User: Which surface does this nanobody cover on its target, a bacterial RNA-binding protein KhpB N-terminal domain-containing protein?

Target: MKSIEIEAPSREEAIKTALKILGVDRKEVIVKILREEKRGLFGKRGAKPAKVRVIIKGNTKPTIRQ

Starting binder: EVQLVESGGGLVQPGRSLTLSCAASGFTSSSDVMGWYRQAPGKQRELVAAISDTARIYADSVKGRFTISRDNAKNSIYLQMNSLRPEDTALYYCAAFRFMSDNIPRYWGQGTQVTVSS

Model: It covers an exposed strand edge, the neighbouring helix and part of the C-terminal tail. All structures and binding outcomes here are computed, not measured. With each chain numbered sequentially, the binder's CDR2 and adjoining framework pair with the target backbone at Ser3, Glu5 and Glu7, while CDR3 meets the target helix at Lys20 and Ile21.

User: What does the binder edit Ile104→Ala do in CDR3?

Model: It brings a predicted gain, and the variant becomes the current lead. Both side chains rest against target Arg65, so alanine may keep that contact with less crowding.

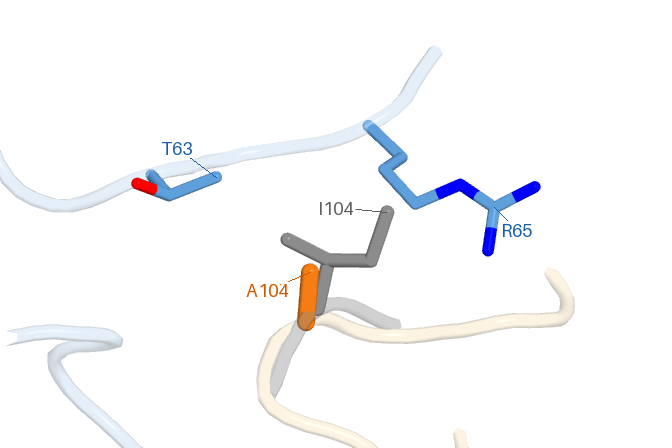
Ile104→Ala beside target Thr63 and Arg65, with the old side chain gray, the new one orange and target residues blue. Each close-up shows one of several predicted models, with close polar atoms joined by dashes; the description keeps to bonds found in a majority of the models.

User: What about Phe97→Ile, also in CDR3?

Model: The ranking is about level, so Phe97 stays. The ring touches target Lys20 and Ile21, whereas isoleucine reaches only Lys20. Binder Phe99 and Met100 lose backbone hydrogen bonds to that lysine, perhaps offset by new framework packing on target Ile4 and Arg53.

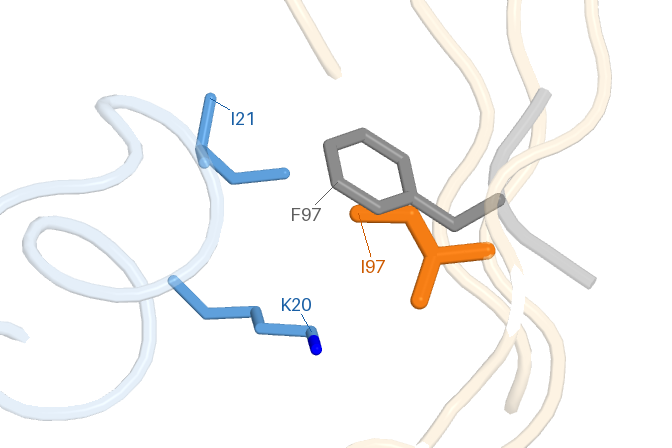
Phe97→Ile with target Lys20 and Ile21.

User: How does Ala104→Asn fare?

Model: It ranks lower. Asparagine gives up alanine's contact with target Arg65, and binder Asp102 loses its backbone bond to target Lys20, although binder Arg106 gains a bond to the helix. A small nonpolar residue seems to suit this spot.

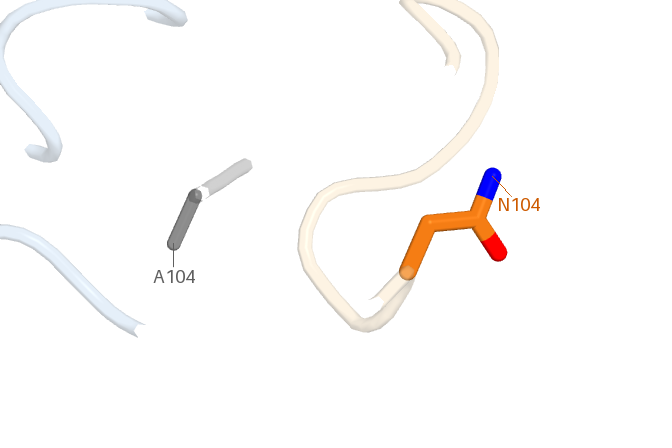
Ala104→Asn, with the old binder laid onto the new pose and no target residue near enough to draw.

User: And Phe97→Tyr?

Model: The predicted effect is negative. The ring still meets target Ile21 but leaves Lys20. The added hydroxyl may sit poorly on a patch formed by isoleucine and the hydrocarbon stem of lysine.

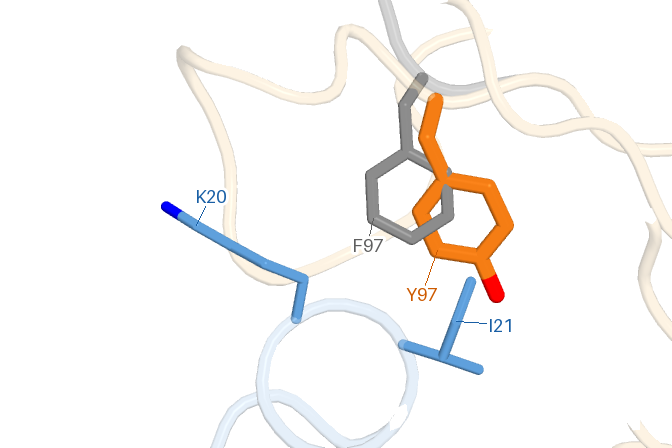
Phe97→Tyr with target Lys20 and Ile21.

User: What happens with Ala50→Phe in CDR2?

Model: There is a large predicted loss. Alanine lies directly against target Ile21, and the variant cannot be placed reliably on the target. A phenyl ring probably needs more room than this site offers.

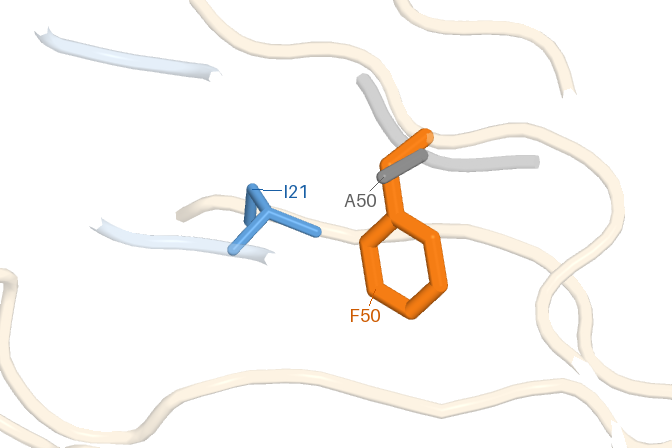
Ala50→Phe with target Ile21.

User: What about Val33→Asp, Arg56→Phe and Ile57→Gln together?

Model: This variant ranks far lower, with no dependable binding geometry. In the current lead, binder Val33 touches target Lys20 and Ile21, binder Arg56 pairs with target Glu7 through the backbone, and binder Ile57 covers target Ile4 and Ile6. Burying polar groups on those greasy surfaces could be costly, but no single edit can be blamed.

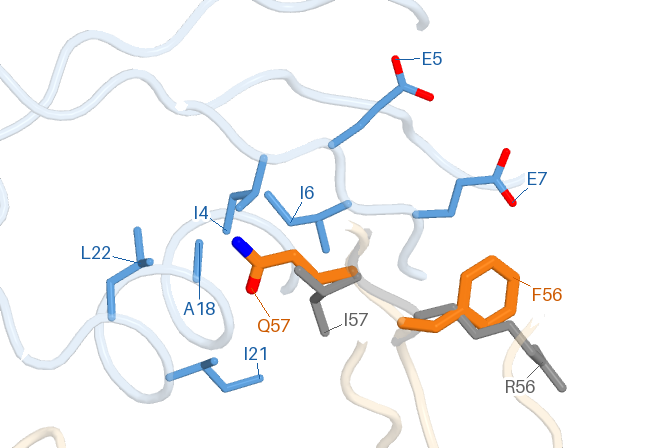
Ile57→Gln and Arg56→Phe laid onto the earlier pose, with target residues including Ile4, Ile6, Glu7 and Ile21.

User: How does Val33→Met in CDR1 compare?

Model: It is roughly a tie, and valine stays. Methionine keeps the contact with target Ile21 but not Lys20, which also loses contacts with binder Phe97 and Phe99. A longer nonpolar chain appears tolerable here.

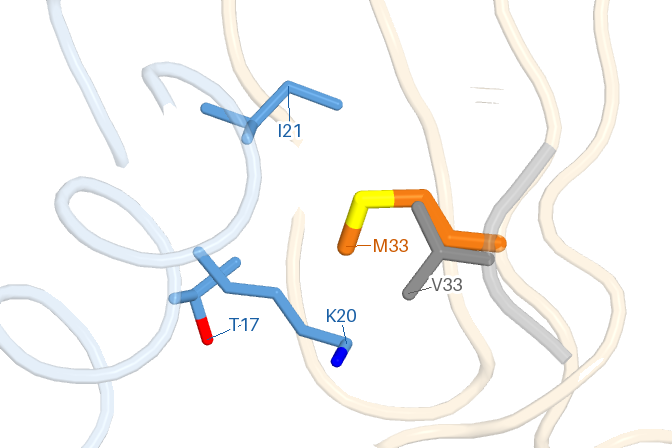
Val33→Met with target Thr17, Lys20 and Ile21.

User: And Asn103→Gln in CDR3?

Model: The result is a predicted loss. Asparagine grazes target Lys20 and Gly23, while glutamine brushes target Thr63 and Ile64. Binder Asp102 also loses its backbone bond to the lysine, but these small changes do not clearly explain the result.

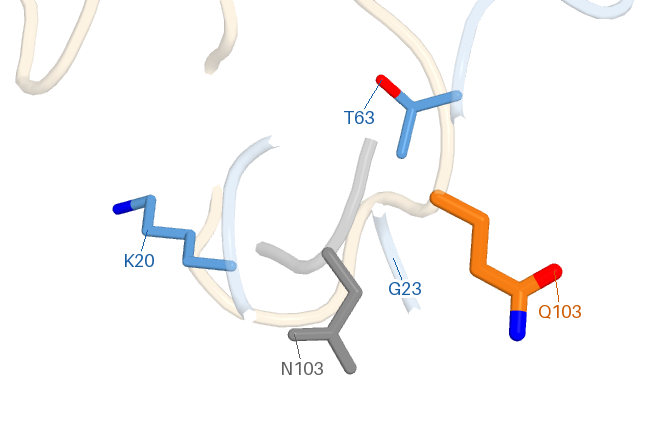
Asn103→Gln with target Lys20, Gly23 and Thr63.

User: What does Tyr58→Ile do in CDR2?

Model: It ranks higher and joins Ala104 in the current lead. The backbone bond to target Glu5 persists, and binder Asp60 adds packing on target Ile4 and Arg53. Beta-branched residues favor extended backbones, so isoleucine may steady the strand pairing.

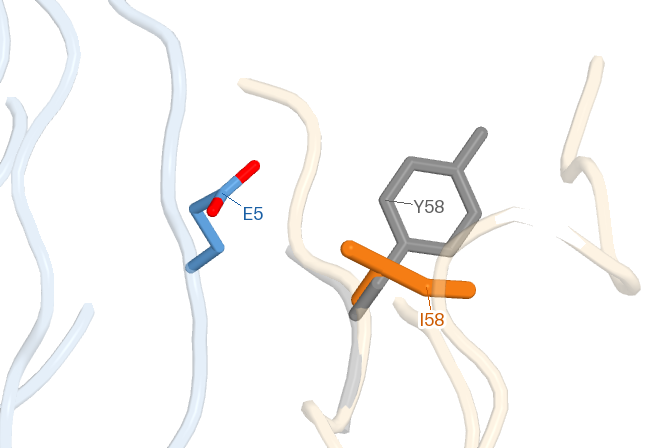
Tyr58→Ile with target Glu5.

User: And Ile58→Asp at the same position?

Model: The predicted effect is negative, so isoleucine stays. The backbone bond survives, but binder Asp60 loses that added packing and a hydrogen bond to target Ser3. Aspartate is a poor strand former and may also repel target Glu5.

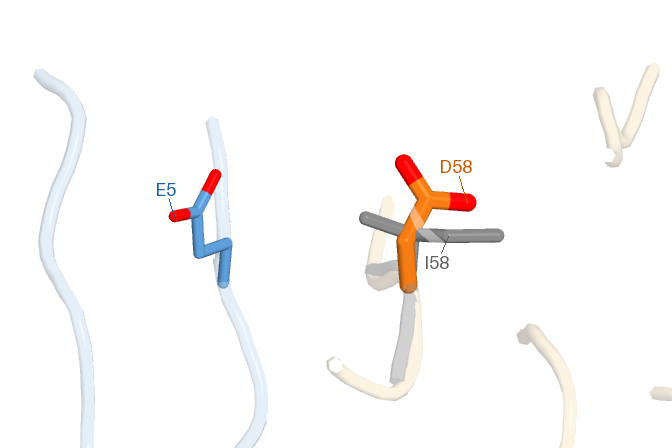
Ile58→Asp with target Glu5.

User: How does Phe99→Leu in CDR3 fare?

Model: The prediction hardly moves, and Phe99 remains. Either residue bonds to target Lys20 through the backbone, which needs no ring. Elsewhere, binder Tyr37 gains a bond to target Ile21, while binder Arg45, Ala55 and Met100 lose contacts.

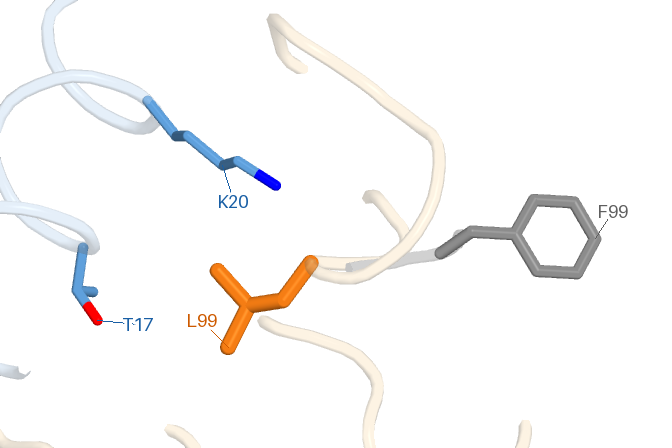
Phe99→Leu with target Thr17 and Lys20, the old binder laid onto the new pose.

User: What about combining Ile58→Val, Phe97→Ile and Asp102→Leu?

Model: The predicted effect is neutral, so none is carried forward. Binder positions 58 and 102 keep their backbone bonds to target Glu5 and Lys20, respectively, and position 97 still covers target Lys20 and Ile21. Valine is also beta-branched, which fits the strand explanation, though opposing effects could be cancelling.

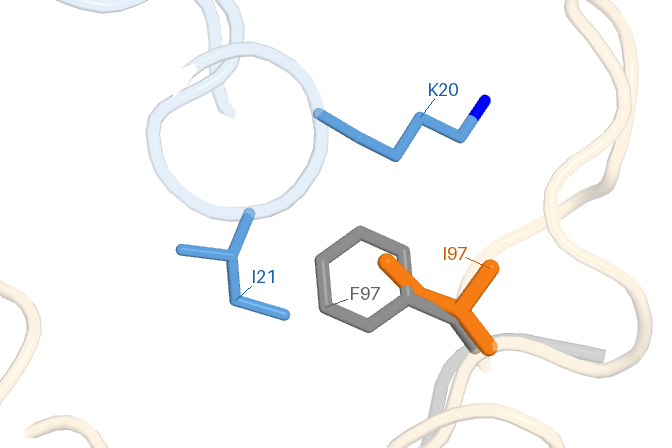
Phe97→Ile in the combined variant, with target Lys20 and Ile21.

User: What does Ala59→Leu do in CDR2?

Model: It ranks about the same, leaving the current lead unchanged. Alanine only skims target Ser3 and Ile4, and leucine adds just a glancing touch on target Lys2. Binder Asp102 loses its bond to target Lys20 here too, suggesting that this bond alone does not decide the ranking.

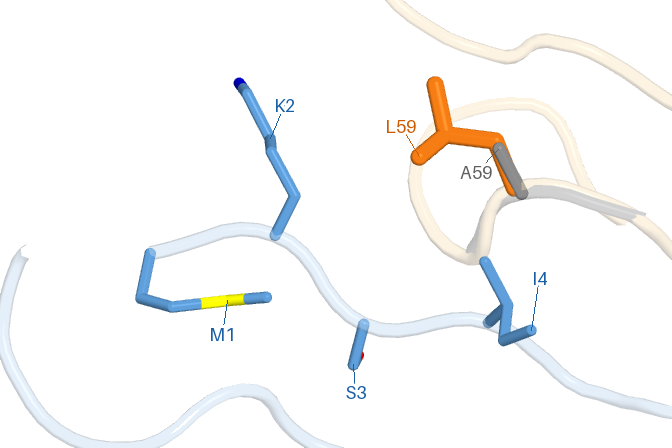
Ala59→Leu with target Met1, Lys2, Ser3 and Ile4.

User: And Thr54→Ile in the same loop?

Model: There is no clear predicted change, so threonine stays. Both touch target Pro9, but isoleucine trades a hydrogen bond to target Glu13 for packing against it. A new salt bridge between binder Arg56 and target Glu7 may help balance the exchange.

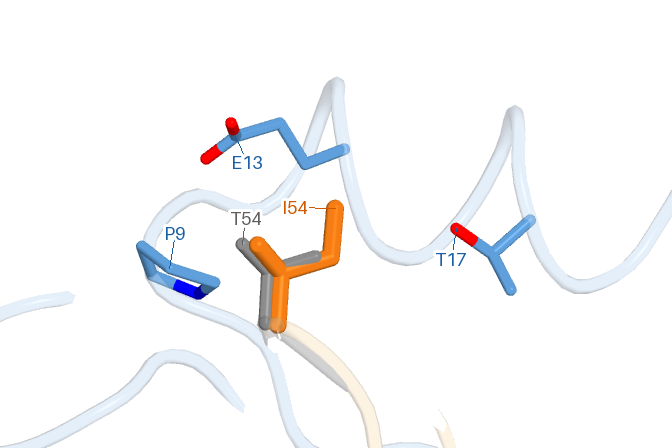
Thr54→Ile with target Pro9, Glu13 and Thr17.

User: How do Ala55→Tyr, Phe97→Trp and Ser101→Tyr fare together?

Model: They give a predicted loss. Binder Tyr55 extends alanine's packing on target Thr17 to Ala8 and Pro9, and bonds to target Glu13 and Thr17. However, binder Thr54 loses its own bond to that glutamate, and binder positions 97 and 101 both leave target Lys20. The added bulk may disturb the fit, though the edits cannot be separated.

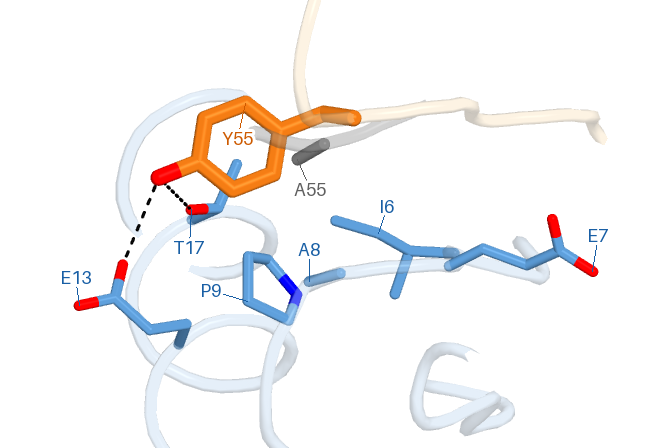
Ala55→Tyr with target residues including Ala8, Pro9, Glu13 and Thr17.

User: What about Ile57→Ala, Met100→Leu and Arg106→Phe?

Model: The predicted effect is positive, and all three enter the current lead. Binder Ala57 keeps target Ile6 but releases Ile4, while binder Leu47 now reaches target Ile4 and Leu22. Binder Leu100 loses methionine's backbone bond to target Lys20. Binder Phe106 settles on target Ile64, where arginine has no lasting contact. Redistributed nonpolar packing may explain the gain, but no edit earns the credit alone.

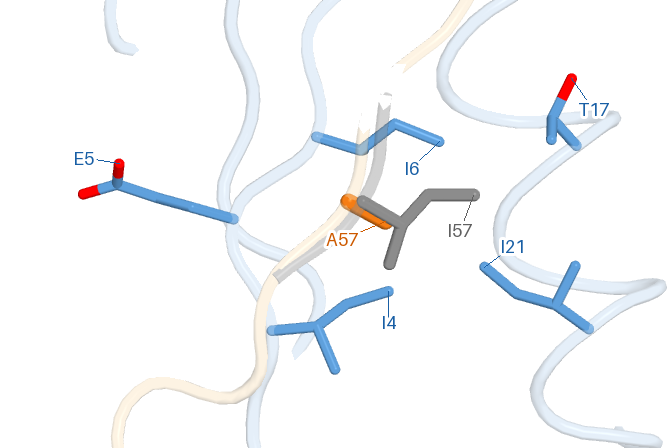
Ile57→Ala with target Ile4, Glu5, Ile6, Thr17 and Ile21.

User: Which design ranks highest overall?

Model: The one carrying Ile57→Ala, Tyr58→Ile, Met100→Leu, Ile104→Ala and Arg106→Phe. It ranks far higher than the start, and its interface is predicted with confidence.

Final binder: EVQLVESGGGLVQPGRSLTLSCAASGFTSSSDVMGWYRQAPGKQRELVAAISDTARAIADSVKGRFTISRDNAKNSIYLQMNSLRPEDTALYYCAAFRFLSDNAPFYWGQGTQVTVSS

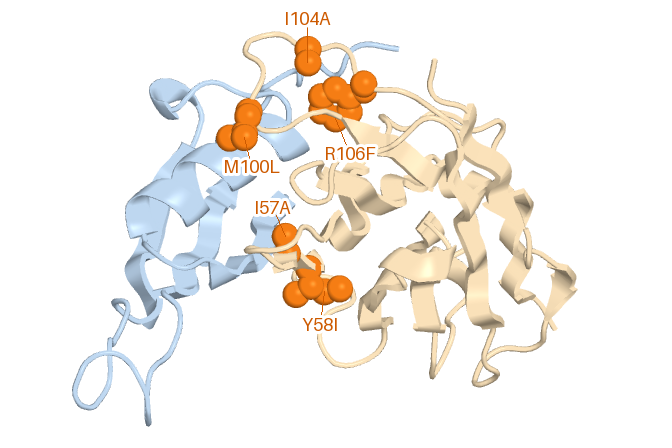
The final complex, with the target pale blue, the binder pale orange and side chains that differ from the start as orange spheres.

User: What does this target want from a binder?

Model: Along the strand, the predictions favor backbone pairing from binder positions 56, 58 and 60 to target Glu7, Glu5 and Ser3, with a beta-branched nonpolar residue at 58. Binder Asp60 and Lys63 add salt bridges to target Arg53 and Glu5.

On the helix, they favor nonpolar cover for target Ile21 from binder Leu47, a small Ala50, and phenylalanine or isoleucine at 97, with CDR3 backbone bonds to target Lys20. At the tail, they favor a small residue at binder position 104, while binder Tyr37, Phe106 and Trp108 gather around target Ile64.

They disfavor binder phenylalanine at 50, aspartate at 58, tyrosine at 97, glutamine at 103 and asparagine at 104. Polar residues at binder positions 33 and 57 also look risky, though that evidence comes only from a combined variant.